The starting design was a 64-residue helical minibinder, modelled with its first helix lying across the MGS-like domain of the bifunctional purine biosynthesis protein PurH from Listeria monocytogenes serotype 4b.

Target sequence: MKRALISVSDKNGIVPFAEKLVELGVEIISTGGTKAAFEQAGVPVTGIEEVTEFPEMLDGRVKTLHPAIHGGLLARRDTAEHMEAIAAHDIKPIDLVVVNLYPFQETIQKSGVTLEEAIENIDIGGPSMLRSAAKNYAAVTVVV

Starting binder: SAAARERRSTQARVLIAQISLQRESGPPDLGLIRSAERQLAALMAEFGPDEYAEAERLMRRFLS

Folding the sequences together gives this model.
Amino acid sequence: MKRALISVSDKNGIVPFAEKLVELGVEIISTGGTKAAFEQAGVPVTGIEEVTEFPEMLDGRVKTLHPAIHGGLLARRDTAEHMEAIAAHDIKPIDLVVVNLYPFQETIQKSGVTLEEAIENIDIGGPSMLRSAAKNYAAVTVVV
Amino acid sequence: SAAARERRSTQARVLIAQISLQRESGPPDLGLIRSAERQLAALMAEFGPDEYAEAERLMRRFLS
């Protein structure tokens, strides 16, 4: 079974896309508002907290930053040692990453934005997943 | 390799999904459809017979 991690700030069009992926035999992993949108539409979705078996912490600053996510992205599929290592920790490969990066620059350009608001709009999870997927380009497909 | 075939199989599903959605749009972006169709054709040129037949079955189901 192919597995996609989908986490987007702009949800326009994401539900119909996920519906097509499910019909094409792709399991959907998601979190936050993206997961809520899938649940509301009846799209089968697995929560990241079920995959990591670890709760979202620190007001959402820590949800995708976990070995179960990045191990699934980074493991080289043609390397037995890598595949054995992730299997030993019950980590399954992630084949597809669908993210659109949080619009930080647009956010800080709005009138009335405080420093505190700007800081909380710095996205860590999305760029980190993209970097891991890019490092393992041979195995991971990316849609932005 | 088997890993490369799995990645191409994932890429084909993404392209089929994108084309299917774009064809259902009103109005569809023909440039995006043609670009995705070219990418899918190039990808499938690397497929063996079983992979190609599976991709064709998916295309018939979702793109007809």
């Amino acid at each position: 079974m192919k597995r996609a991690l989908i986490s987007v700030s702009d949800k326009n069009g994401i539900v119909p896309f996920a519906e097509k992926l499910v019909e094409l035999g792709v399991e959907i992993i998601s979190t936050g508002g993206t997961k809520a949108a899938f649940e509301q539409a009846g799209v089968p979705v697995t929560g990241i907290e079920e995959v990591t078996e670890f709760p979202e912490m620190l007001d959402g600053r820590v949800k995708t930053l976990h070995p179960a996510i990045h191990g699934g992205l980074l493991a080289r599929r043609d390397t037995a040692e890598h595949m054995e290592a992730i299997a030993a920790h019950d980590i399954k490969p992630i084949d597809l990453v669908v993210v659109n990066l949080y619009p930080f620059q647009e956010t800080i350009q709005k009138s009335g934005v405080t420093l505190e608001e700007a800081i909380e709009n710095i996205d860590i999870g999305g760029p980190s997943m993209l970097r891991s997927a890019a490092k393992n380009y041979a195995a991971v497909t990316v849609v932005v | 390799s088997a890993a490369a075939r799995e990645r191409r199989s994932t890429q084909a599903r993404v392209l089929i999904a994108q084309i299917s959605l774009q064809r259902e749009s009103g109005p569809p972006d023909l440039g995006l459809i043609r670009s995705a169709e070219r990418q899918l054709a190039a990808l499938m040129a690397e497929f063996g017979p079983d992979e190609y037949a599976e991709a064709e079955r998916l295309m018939r189901r979702f793109l007809s």

All structures and effects on binding here were computational predictions, not measurements.

Early in that helix, binder Glu6, Thr10 and Arg13 gathered around target Lys2, while binder Arg7 lay against the target's Tyr137–Ala139 loop. Farther along, binder Val14 met target strand residue Leu96, and binder Ile16, Ala17, Ser20, Leu21 and Glu24 followed the target helix bearing Pro16, Phe17, Lys20 and Leu24. From the binder's third helix, Leu58 and Phe62 also reached target Leu24.

## Arg13→Trp

The model output for Arg13→Trp was severely impaired binding. The arginine had rested against target Lys2 and Leu24 and hydrogen-bonded to the Leu24 backbone. The mutant could not be placed reliably, so I can only infer that a rigid indole fitted poorly where a flexible donor had been.

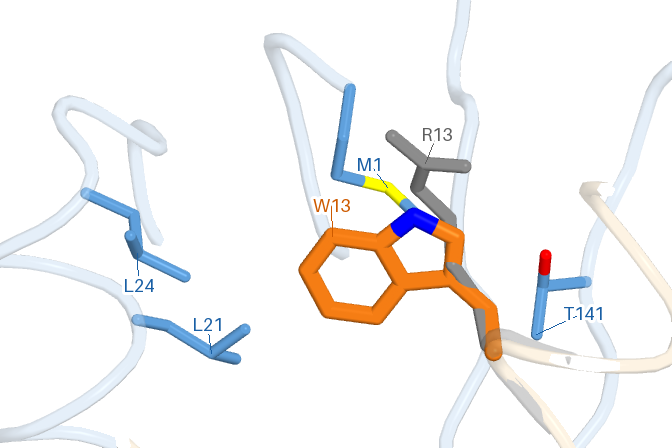
Arg13→Trp, with the old binder laid onto the new pose, the old side chain gray, the new one orange, and target Met1, Leu21, Leu24 and Thr141 blue. Here and below, any dashes link polar atoms that lie close in one sampled model; only those that persist from model to model count as bonds in the text.

## Asp29→Asn

With Asp29→Asn, the binder was predicted to bind much as before. Neither side chain at this loop position made a lasting contact with the target, so the charge presumably mattered little. The starting design remained the incumbent.

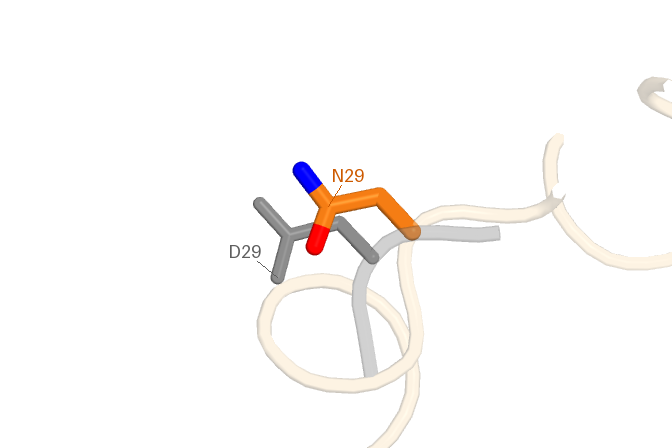
Asp29→Asn, with no target residue near enough to draw.

## Ser20→Tyr

The binder bearing Ser20→Tyr was modelled as engaging the target less tightly than the incumbent. Tyrosine still touched target Lys20, but serine's hydrogen bond to it disappeared, as did the salt bridge from binder Glu24. New packing against that lysine by binder Ala17 and Phe62 apparently could not replace its polar partners.

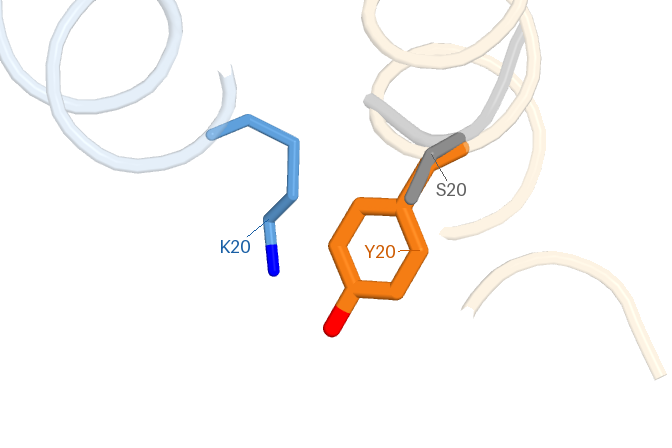
Ser20→Tyr beside target Lys20.

## Gln11→Leu

In predicted binding, the Gln11→Leu mutant was impaired. Both side chains leaned on target Thr141, but contacts changed at the start of the helix. Binder Ala3 and Ala4 engaged target Ala138, while binder Glu6 lost its backbone hydrogen bond with target Lys2 and approached the like-charged Asp95. That rearrangement may have been the cost.

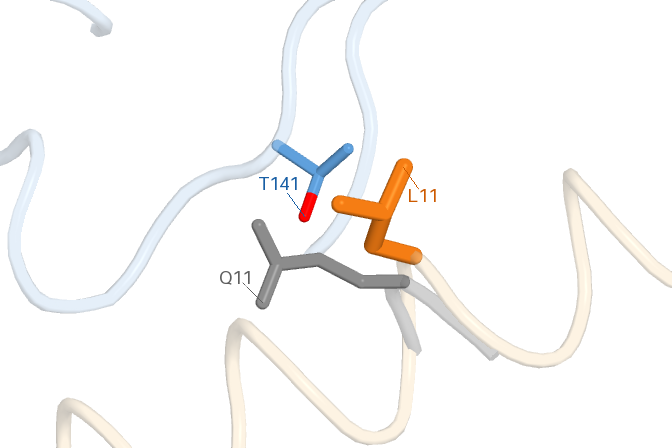
Gln11→Leu beside target Thr141.

## Ser9→Trp

The computed effect of Ser9→Trp on binding was strongly detrimental. Serine had only grazed target Lys2, and tryptophan found no stable partner, while binder Thr10 and Arg13 both lost their packing against that lysine. The bulky ring seems to have disturbed its neighbours' hold.

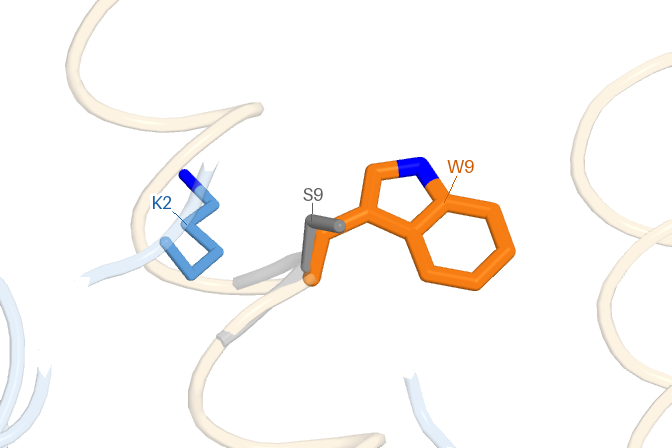
Ser9→Trp with target Lys2.

## Arg7→Val

Introduced into this binder, Arg7→Val was a neutral change for predicted binding. Valine kept contact with target Ala139 but gave up Tyr137 and Ala138, including a hydrogen bond to the latter's backbone. Binder Val14 and Gln18 picked up target Val143 and Phe17 respectively, perhaps compensating. Arginine stayed.

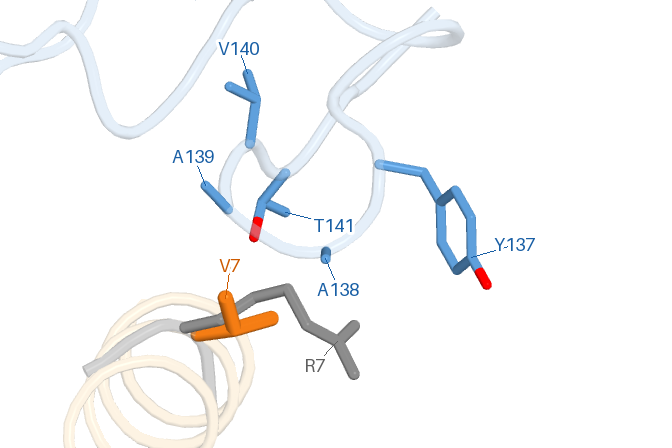
Arg7→Val with target Tyr137 through Thr141.

## Leu21→Trp

For binder Leu21→Trp, the model returned impaired binding. Leucine had covered target Pro16 and Phe17; tryptophan kept both and reached Gly13, and binder Ala17 gained target Lys20 and Leu21. The contacts did not explain the loss, though the indole may have been too large to settle comfortably.

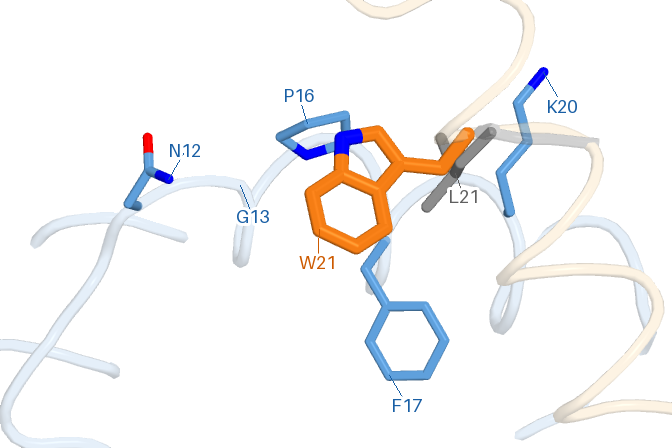
Leu21→Trp with target Asn12, Gly13, Pro16, Phe17 and Lys20.

## Tyr52→Ser

With Tyr52→Ser, the binder was expected to bind more avidly, and this mutant became the incumbent. Neither residue at this third-helix position touched the target consistently, so the interface offered no explanation. An effect on the binder's own fold is possible.

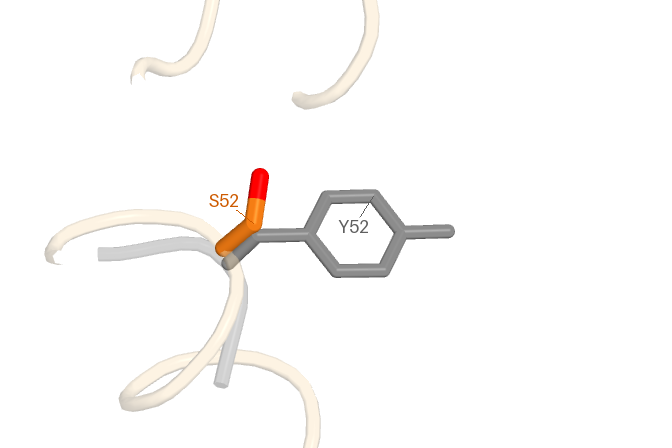
Tyr52→Ser, with no target residue within drawing range.

## Leu21→Met

The binder bearing Leu21→Met was predicted to engage slightly more tightly than the incumbent, and the mutation was carried forward. Methionine retained target Pro16 and Phe17, and binder Gln18 now met Phe17 too. Binder Ala17 gained target Lys20 and Leu21, but had also done so with tryptophan. I suspect that a slender, flexible hydrophobe simply followed this surface better.

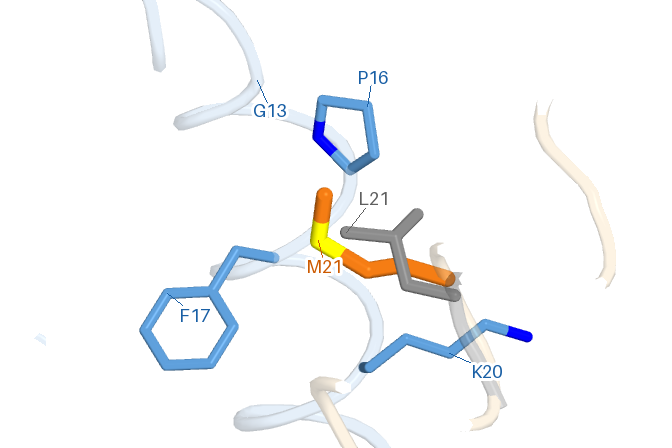
Leu21→Met with target Gly13, Pro16, Phe17 and Lys20.

## Thr10→Tyr

As for binding, the Thr10→Tyr mutant was computed to be greatly impaired. Threonine had hydrogen-bonded to target Lys2 and nestled against both Lys2 and Asp95. With tyrosine, no trustworthy binding mode emerged, suggesting too little room for an aromatic ring.

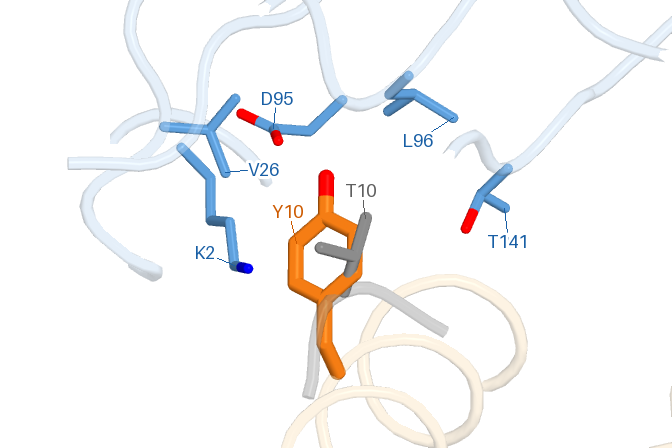
Thr10→Tyr with target Lys2, Val26, Asp95, Leu96 and Thr141.

## Ala12→Leu

The predicted effect of Ala12→Leu on binding was favorable, making this mutant the incumbent. Neither residue held any regular contact with the target. Elsewhere, binder Met21 reached target Gly13, and the charge of binder Arg13 no longer sat close to that of target Lys2. A small adjustment of the helix may have eased repulsion.

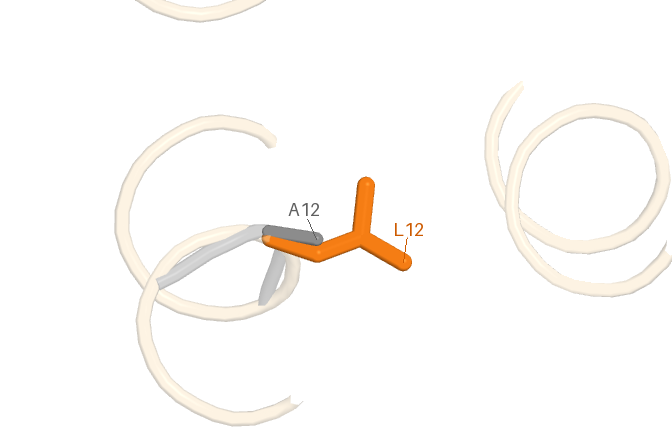
Ala12→Leu, with no target residue close enough to show.

## Arg7→Phe

Placed in the incumbent, Arg7→Phe was neutral for modelled binding and was not kept. Arginine had by now been hydrogen-bonding to target Tyr137. Phenylalanine abandoned that residue and spread over Ala138, Ala139, Val140 and Thr141, apparently an even trade of polar bonds for packing.

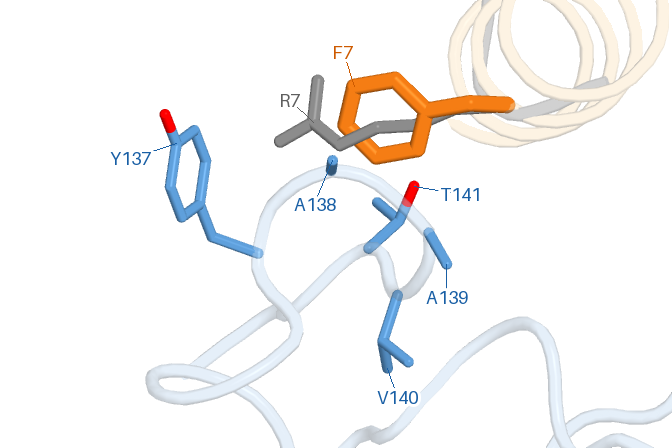
Arg7→Phe with target Tyr137 through Thr141.

## Ala3→Tyr

The model reported essentially unaltered binding for Ala3→Tyr. Alanine had only brushed the target, whereas tyrosine lay against target Arg77 and Asp78 and hydrogen-bonded to the Arg77 backbone. Contacts with this peripheral loop seemed to be worth little, and alanine stayed.

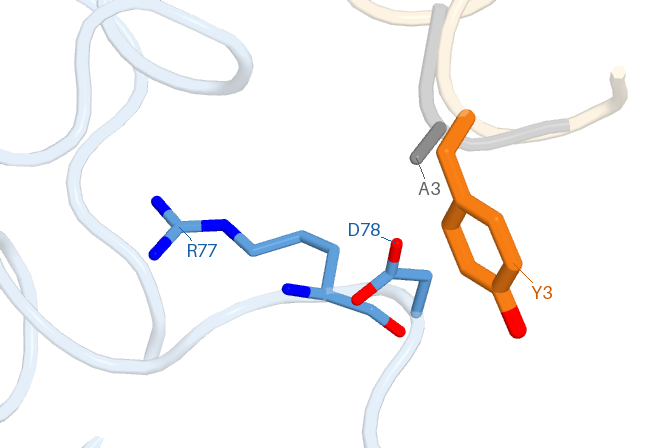
Ala3→Tyr beside target Arg77 and Asp78.

## Glu6→Gln

With Glu6→Gln, the binder was expected to bind about as well as before. The salt bridge to target Lys2 became a hydrogen bond, the backbone hydrogen bond survived, and binder Ser9 added another to the same lysine. Neutral polar partners appeared sufficient, though the incumbent kept glutamate.

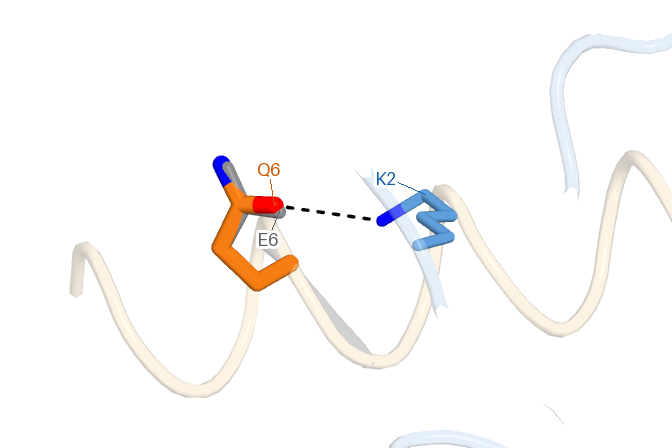
Glu6→Gln beside target Lys2.

## Gln18→Ile

The binder bearing Gln18→Ile was computed to engage about as tightly as the incumbent, and did not replace it. Either side chain rested on target Phe17. Any hydrophobic gain may have been offset as the charges of binder Arg13 and target Lys2 drew close again.

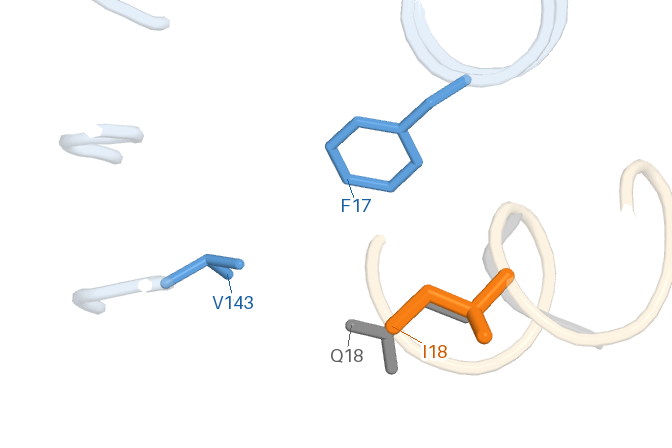
Gln18→Ile with target Phe17 and Val143.

## Arg13→Tyr

For predicted binding, the Arg13→Tyr mutant was impaired. Tyrosine touched target Met1, Leu24 and Val26, but lost arginine's hydrogen bond to the Leu24 backbone and its packing against Lys2. Binder Glu6 also lost its salt bridge and backbone hydrogen bond with Lys2. As with tryptophan, a ring seemed a poor substitute for arginine's flexible reach.

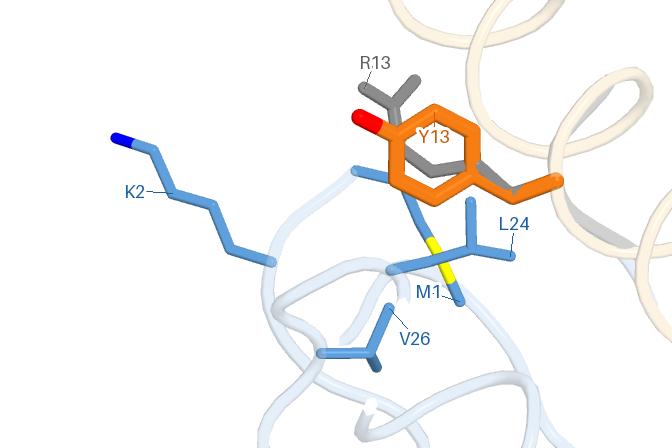
Arg13→Tyr with target Met1, Lys2, Leu24 and Val26.

## The resulting design

The best design carried Ala12→Leu + Leu21→Met + Tyr52→Ser. Its interface was modelled with confidence, and its predicted binding was far better than the starting design's.

Final binder: SAAARERRSTQLRVLIAQISMQRESGPPDLGLIRSAERQLAALMAEFGPDESAEAERLMRRFLS

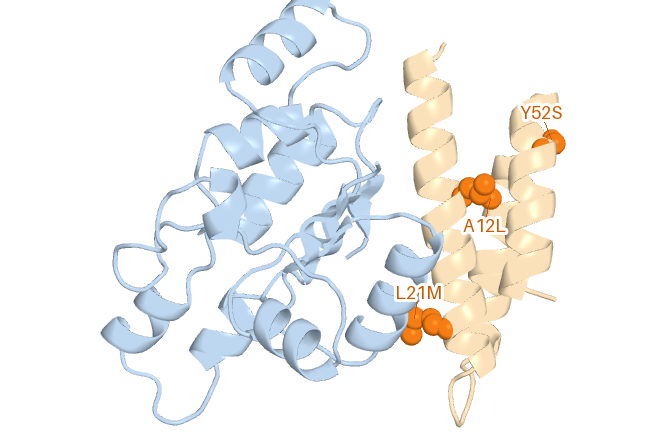
The final complex, with the target pale blue, the binder pale orange, and the side chains changed by Ala12→Leu + Leu21→Met + Tyr52→Ser as orange spheres.

## What this target wanted

The predictions favored a polar collar around target Lys2: glutamate or glutamine at binder position 6, small residues such as Ser9 and Thr10, and Arg13 reaching the backbone of target Leu24. They likewise favored polar partners for target Lys20, supplied by binder Ser20 and Glu24.

Hydrophobic packing came from binder Val14 on target Leu96, Ala17 on target Phe17, and Ile16, Leu58 and Phe62 around target Leu24, although none of these was mutated. Over target Pro16 and Phe17, binder position 21 did best with methionine, narrowly ahead of leucine. Binder positions 3, 7, 18 and 29 tolerated what was tried, while Leu12 and Ser52 helped from outside the interface.

The predictions disfavored leucine in place of binder Gln11, and large aromatics at binder positions 9, 10, 13, 20 and 21, even where a ring touched more of the target.